Student: The target is the bacterial large ribosomal subunit protein uL22: MEAKAVARYIRMAPRKSRVIVDLIRGKYVDEAMETLRFTGRRAAGPVQKVLASAIANAKVKFDAKVDILYIKEAFVDKGPTLRRFMPRAMGRATRINKMTSHITVVVAERQ

The starting antibody Fv is: VH: QVQLQESGAELVRPGASVKLSCKASGYTDPYPKMNWVKQRPGQGLEWIGNITSGLGSTNYNQKFKDKATLTVDKSSNTAYIQLSSPTSEDSAVYYCTRQEGLDHYWGQGTTLTVSA VL: DIQLTQSPALMSASPGEKVTMTCSASSSVSRLYWYQQKPRSSPKPWIYLTSNLESGVPARFSGSGSGTSYSLTISSMEAEDAATYYCQQHSFKGSTFGGGTKLELK

In silico complex, binder last:
Amino acid sequence: MEAKAVARYIRMAPRKSRVIVDLIRGKYVDEAMETLRFTGRRAAGPVQKVLASAIANAKVKFDAKVDILYIKEAFVDKGPTLRRFMPRAMGRATRINKMTSHITVVVAERQ
Amino acid sequence: QVQLQESGAELVRPGASVKLSCKASGYTDPYPKMNWVKQRPGQGLEWIGNITSGLGSTNYNQKFKDKATLTVDKSSNTAYIQLSSPTSEDSAVYYCTRQEGLDHYWGQGTTLTVSA
Amino acid sequence: DIQLTQSPALMSASPGEKVTMTCSASSSVSRLYWYQQKPRSSPKPWIYLTSNLESGVPARFSGSGSGTSYSLTISSMEAEDAATYYCQQHSFKGSTFGGGTKLELK
Repeated sequence: MEAKAVARYIRMAPRKSRVIVDLIRGKYVDEAMETLRFTGRRAAGPVQKVLASAIANAKVKFDAKVDILYIKEAFVDKGPTLRRFMPRAMGRATRINKMTSHITVVVAERQ
Repeated sequence: QVQLQESGAELVRPGASVKLSCKASGYTDPYPKMNWVKQRPGQGLEWIGNITSGLGSTNYNQKFKDKATLTVDKSSNTAYIQLSSPTSEDSAVYYCTRQEGLDHYWGQGTTLTVSA
Repeated sequence: DIQLTQSPALMSASPGEKVTMTCSASSSVSRLYWYQQKPRSSPKPWIYLTSNLESGVPARFSGSGSGTSYSLTISSMEAEDAATYYCQQHSFKGSTFGGGTKLELK
């Protein structure tokens, strides 16, 4: 039995988000939450929210025992690149590309 | 394969500061958590506390809160336990352990003898 | 603060006998482990998460339980099984060991 949560369109480059999900893959959810709380990186917040959602989904779907719940899968897909323009002097504008990420976390009870 | 190598046996005078070490190898986890366990001769196991490398967070058994200080050197993958004001009650074998997920690794133990 | 109480503290068994020892928790636990320790050796992980045997552990060993009551069973005692067995509850915030059950060969 497993449960999934997905957060889409996170304004974070996929590479930066992947560093964070790699830290928590395979850990028990309680340890993973501690790791995310204390890492200090910007990407930790969105990942923590996705993990919290996955835990909540597991409790609803199969009345999960949180104490043995672990992160079975965690990965990041590239989302669309958001194009922005920043005004510059003399009537010019500079294109700024803002990458987004889709973050997926799957949790299951450890057997 | 993870291996935990502890420092060698120590003989110290009462009150002399002592610091035991545990060097880990074979890790791929960037934030490993290390536990310390005490066993007095002929007695059972007592959990002292743990420390998370890189984050510096610690958890202590209340019994050892004023006796033991856990630190870690991330660059050398070495965890330390420092015992304040050692007495004969601190004479024991000290184990470092890693227990995360399916990891169950124990060091060989360091015997500490505090001369009376 | 979770207390683990192992029973009995000391027991003997003849070869071939069924052995059962218990570990009782003061409140409900779910991550429960067993260790085997022989004299002059470090404790060896033996059973993880209640019932799963570590690699190399003979099939005559089994673990069971839930909540506050757990047990380790040896279906047929062998001489090499004489050892002290410890139960442990474990989380990232802390851990507790039972006082141990010393199993001797009769």

Tutor: Every structure here, and every verdict on whether a swap helps, harms or preserves binding, is computed rather than measured.

Student: Numbering each chain sequentially, what comes of VH P30I with VL R31Y?

Tutor: This variant is inferior by the score, so the starting design remains our reference, the best so far. Neither can be placed reliably on the target, leaving no contacts to explain the difference.

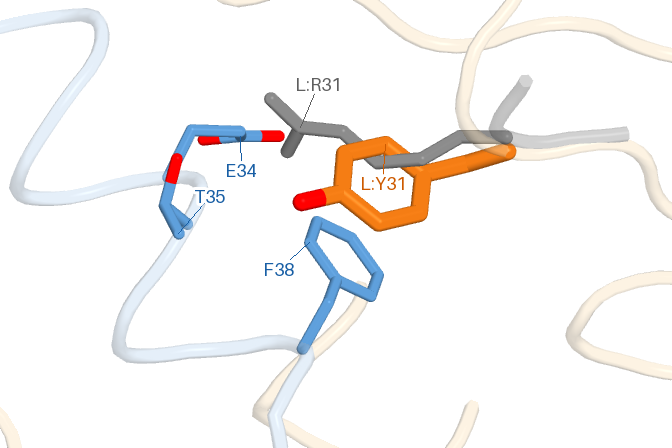
VL R31Y near target E34, T35 and F38, with the old binder overlaid on the new pose, the old side chain gray, the new one orange and target residues blue. The close-ups each come from a single predicted structure, whose polar contacts are dashed; only those that persist from model to model count as bonds in the text.

Student: What about VH K33Y with VL S30V?

Tutor: A weaker binder is expected. With or without these CDR-H1 and CDR-L1 swaps, the binding position is uncertain, and so is the cause.

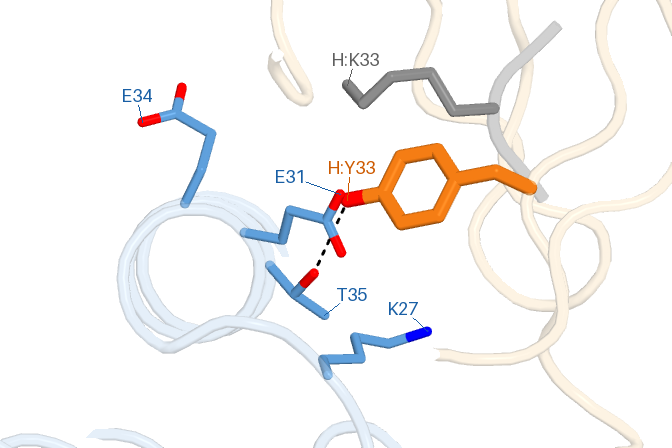
VH K33Y with target K27, E31, E34 and T35.

Student: And VH L102V in CDR-H3, together with VL R31P?

Tutor: By the score, it is inferior to the start. There is still no trustworthy complex to interpret.

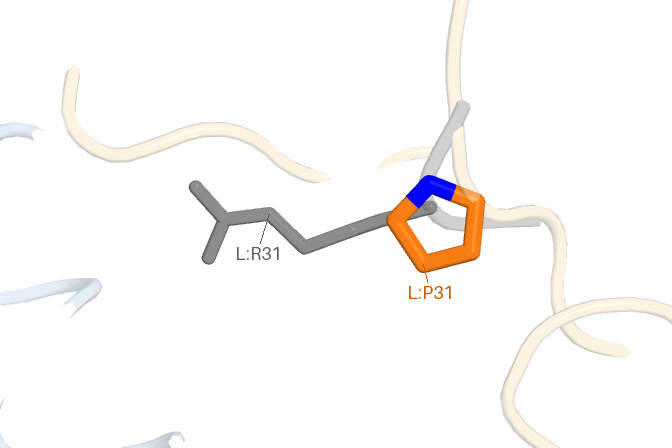
VL R31P, with the old binder overlaid on the new pose and no target residue near enough to draw.

Student: How does VH S57L with VH G101N fare?

Tutor: It is superior by the score and becomes the reference. The model now settles on a pose, in which N101 in CDR-H3 hydrogen-bonds to target R110, while L57 in CDR-H2 only grazes target E34. Asparagine supplies a polar side chain and is less flexible than glycine, which may help, but neither swap can be credited alone.

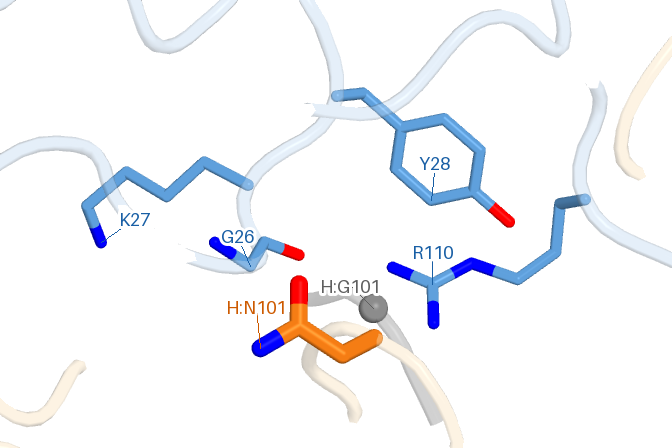
VH G101N with target G26, K27, Y28 and R110.

Student: What does VL F92L do in CDR-L3?

Tutor: It is expected to give a stronger binder, and it is kept. Both side chains rest against the target's helical D30, E31 and E34, so the local contacts don't explain the gain. Elsewhere, VH Y31 gains a hydrogen bond to target T39 and VH L55 meets target F38, while VL S30 leaves target D67.

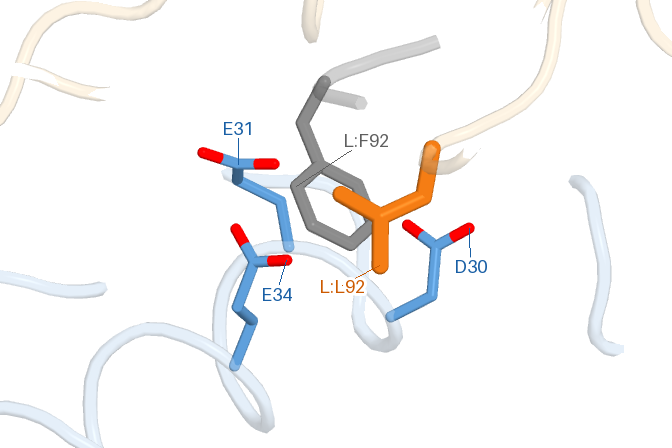
VL F92L beside target D30, E31 and E34.

Student: Suppose CDR-H1 takes VH P30T and VH Y31N.

Tutor: That variant is far superior by the score, and both swaps carry forward. Before, P30 and Y31 both lie against target L23, and Y31 also touches target T35 and hydrogen-bonds to T39. Afterward, T30 has no lasting contact, while N31 hydrogen-bonds to target T35 and, through its own backbone, to target K27. VH K33 also settles against target E31, and VH L55 against target T35 and T39. Perhaps the slimmer loop lets its neighbours sit closer, though each swap's share is unknown.

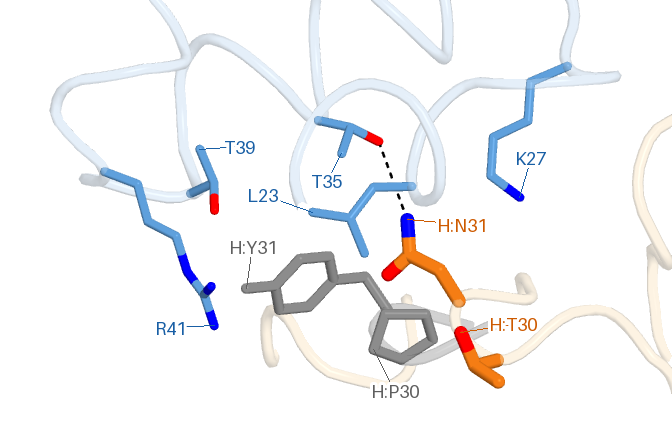
VH Y31N and P30T with target L23, K27, T35, T39 and R41.

Student: What follows from VH L55I with VL L49F?

Tutor: A stronger binder is expected, making this the reference. In CDR-L2, L49 touches only target R110, whereas F49 reaches I68 and Q111 too. VH I55 keeps target T35 and T39 but gives up F38. Target R110 also gains a hydrogen bond from VL Y33 and loses contact with VL Y48. The broad ring plausibly covers these target loops better, but its effect isn't separated from the isoleucine's.

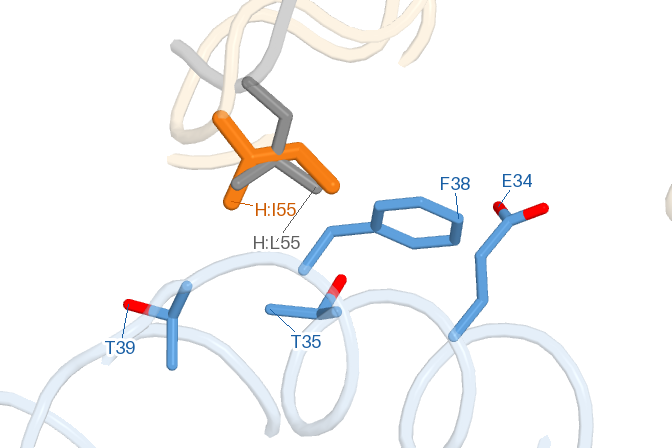
VH L55I with target E34, T35, F38 and T39.

Student: How about VL R31S combined with VL F49R?

Tutor: The score rates it far inferior. In the reference, VL R31 lies against target Y28, forms salt bridges with D30 and E31, and hydrogen-bonds to the backbone of D67. Serine holds none of these. The binder adopts a different pose, where VL R49 takes over target Y28, D30 and D67 in place of the phenylalanine's I68, R110 and Q111. Relocating the arginine apparently cannot make up for what both positions lose.

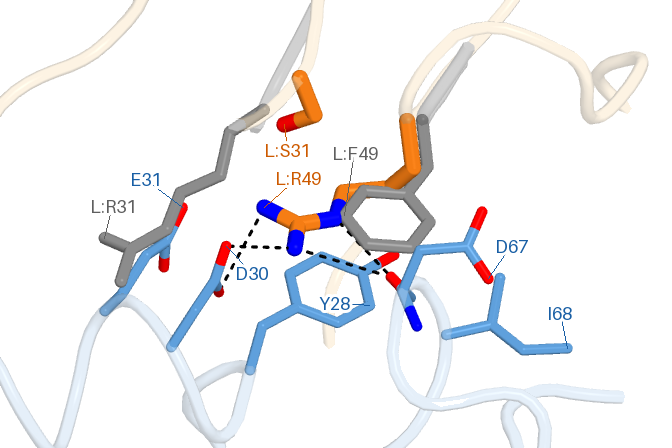
VL F49R and R31S near target Y28, D30, E31, D67 and I68, with the old binder overlaid on the new pose.

Student: What if VL L92F restores the original residue?

Tutor: The score is about level, and the reference keeps leucine. Either residue touches target D30, E31 and E34, although here VH I55 loses target T39 and VL S30 loses a hydrogen bond to target D67. Leucine's earlier advantage may depend on the surrounding sequence.

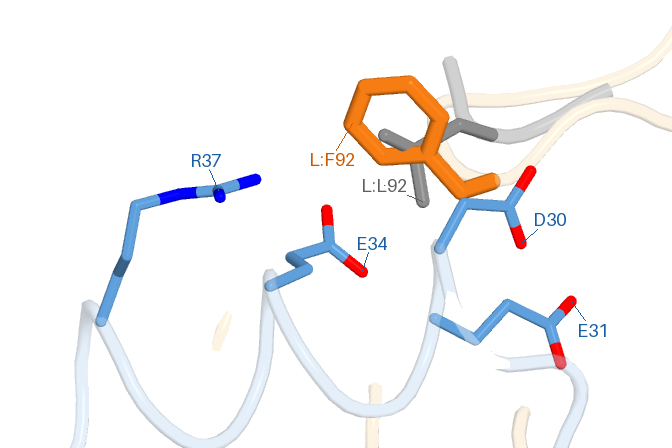
VL L92F with target D30, E31, E34 and R37.

Student: And VL R31M alone?

Tutor: This is expected to be a far weaker binder, and it has no dependable pose. Methionine is long but uncharged, so it cannot reproduce arginine's salt bridges to target D30 and E31 or donate its hydrogen bond to the D67 backbone. As a lone swap, it suggests that this polar network anchors the interface.

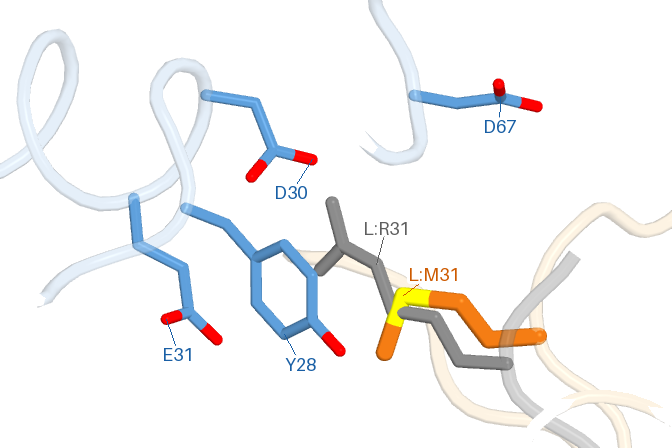
VL R31M overlaid on the reference pose, with target Y28, D30, E31 and D67.

Student: Where does VL S30A with VL L92I land?

Tutor: Roughly equal by the score, so the reference stands. A30 still touches target D67 without serine's hydrogen bond, and I92 meets the same acidic residues as leucine. That bond therefore looks dispensable.

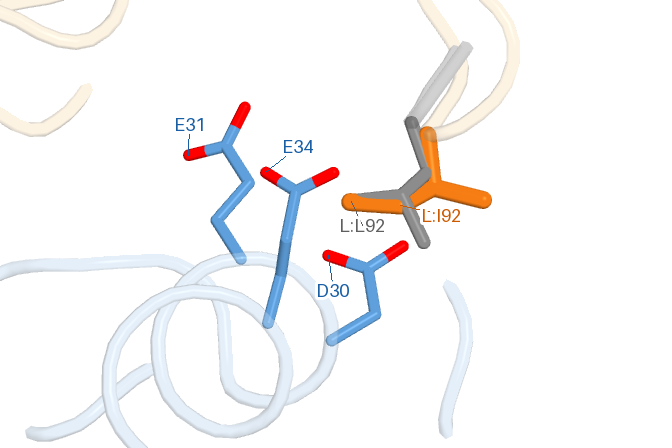
VL L92I beside target D30, E31 and E34.

Student: What happens with VH I55R and VL F49H?

Tutor: Much weaker binding is expected. The reference has I55 against target T35 and T39, and F49 against target I68, R110 and Q111, but this variant cannot be positioned with confidence. Both swaps put polar groups where hydrophobic ones fit, and either could be responsible.

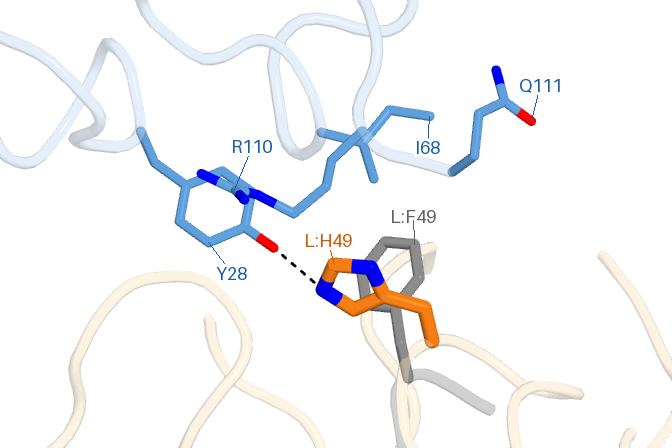
VL F49H with target Y28, I68, R110 and Q111.

Student: How does VH N101D with VL R31K compare?

Tutor: It is far inferior by the score, with no reliable pose. In the reference, VH N101 now touches target G26 and hydrogen-bonds to K27. Aspartate adds a charge and removes the amide's hydrogen-bond donor. Lysine keeps the charge of VL R31 but lacks the forked tip that can engage target D30, E31 and D67 together. Either loss might account for the result.

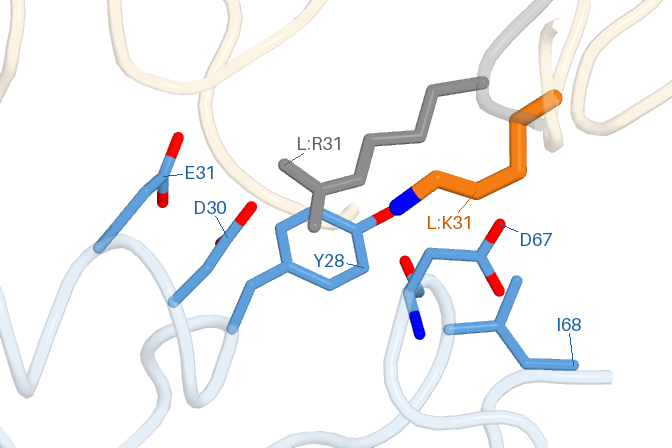
VL R31K overlaid on the reference pose, with target Y28, D30, E31, D67 and I68.

Student: What about VH Q99R in CDR-H3?

Tutor: The variant is expected to bind far more weakly. Glutamine hydrogen-bonds to target E31, and although arginine might seem a natural partner for that acid, no convincing complex emerges. It may be too long, or crowd the positive charges of VH K33 and VL R31, which already contact E31.

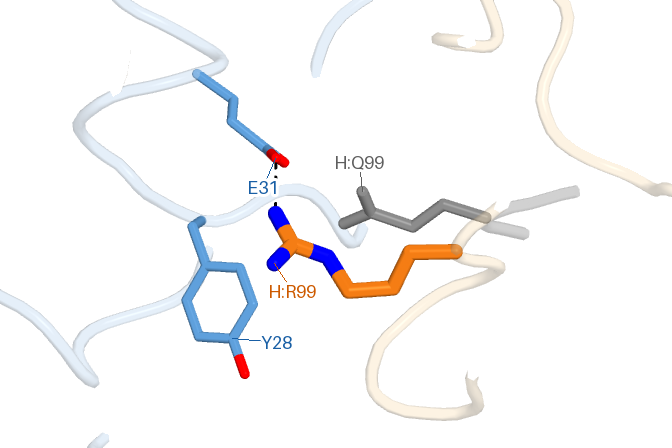
VH Q99R with target Y28 and E31.

Student: And VL F49A with VL L92Y?

Tutor: By the score it is far inferior. The pose shifts: A49 merely brushes target Y28 instead of covering I68, R110 and Q111, and Y92 lies on target F38 instead of D30, E31 and E34. VH N31 loses its hydrogen bonds to target T35 and the L23 backbone, and new contacts, such as VL Y48 with target R110, apparently don't compensate. Losing the ring at VL 49 is a plausible cause, but the tyrosine may contribute.

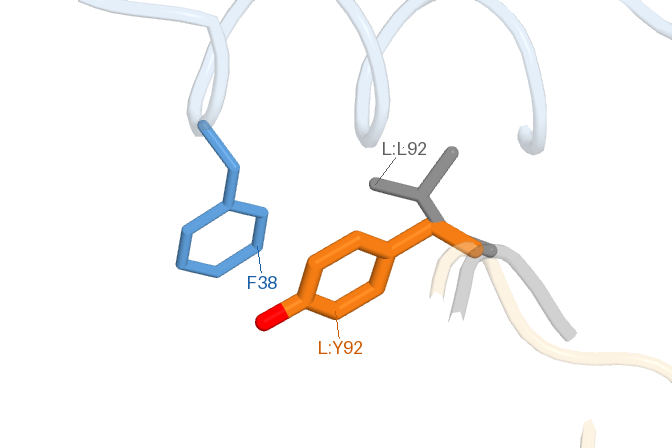
VL L92Y near target F38, with the old binder overlaid on the new pose.

Student: Which design is best overall?

Tutor: The one carrying VH P30T, Y31N, L55I, S57L and G101N with VL L49F and F92L. It is far superior to the start by the score, and its interface is predicted with confidence. Its sequence is: VH: QVQLQESGAELVRPGASVKLSCKASGYTDTNPKMNWVKQRPGQGLEWIGNITSGIGLTNYNQKFKDKATLTVDKSSNTAYIQLSSPTSEDSAVYYCTRQENLDHYWGQGTTLTVSA VL: DIQLTQSPALMSASPGEKVTMTCSASSSVSRLYWYQQKPRSSPKPWIYFTSNLESGVPARFSGSGSGTSYSLTISSMEAEDAATYYCQQHSLKGSTFGGGTKLELK

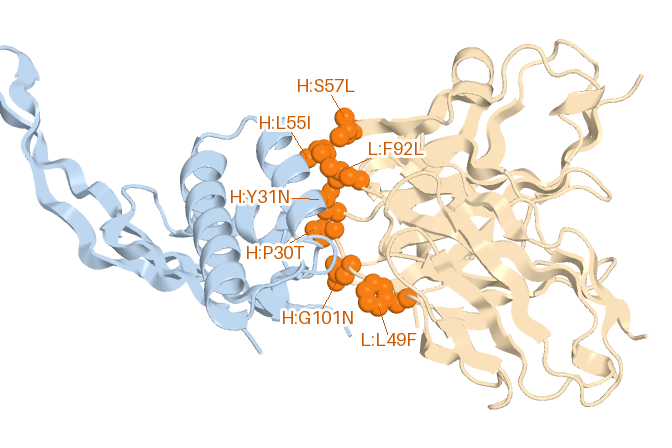
The whole final complex, with the target pale blue, the binder pale orange and side chains that differ from the start as orange spheres.

Student: So what does this target want from a binder?

Tutor: The predictions favor precisely placed charges, most clearly arginine at VL 31 against target D30 and E31. The model also pairs VH K33 with target E34, VH D29 with target K27 and VH D103 with target R110, though no variant isolates these. Neutral amides suit VH 31, 99 and 101, hydrogen-bonding to target T35, E31 and K27 respectively.

Around them, the predictions favor hydrophobic side chains: phenylalanine at VL 49 over target I68, R110 and Q111, leucine at VH 102 against target Y28, Y70 and R110, and aliphatic residues at VH 55 and 57 along the target helix from E34 to T39. VL 92 accepts leucine, isoleucine or phenylalanine, and VL 30 serine or alanine. They argue against replacing VL R31 or putting arginine at VH 99 and, less directly since those swaps come in pairs, against giving up VL F49 or placing a charge at VH 55 or 101.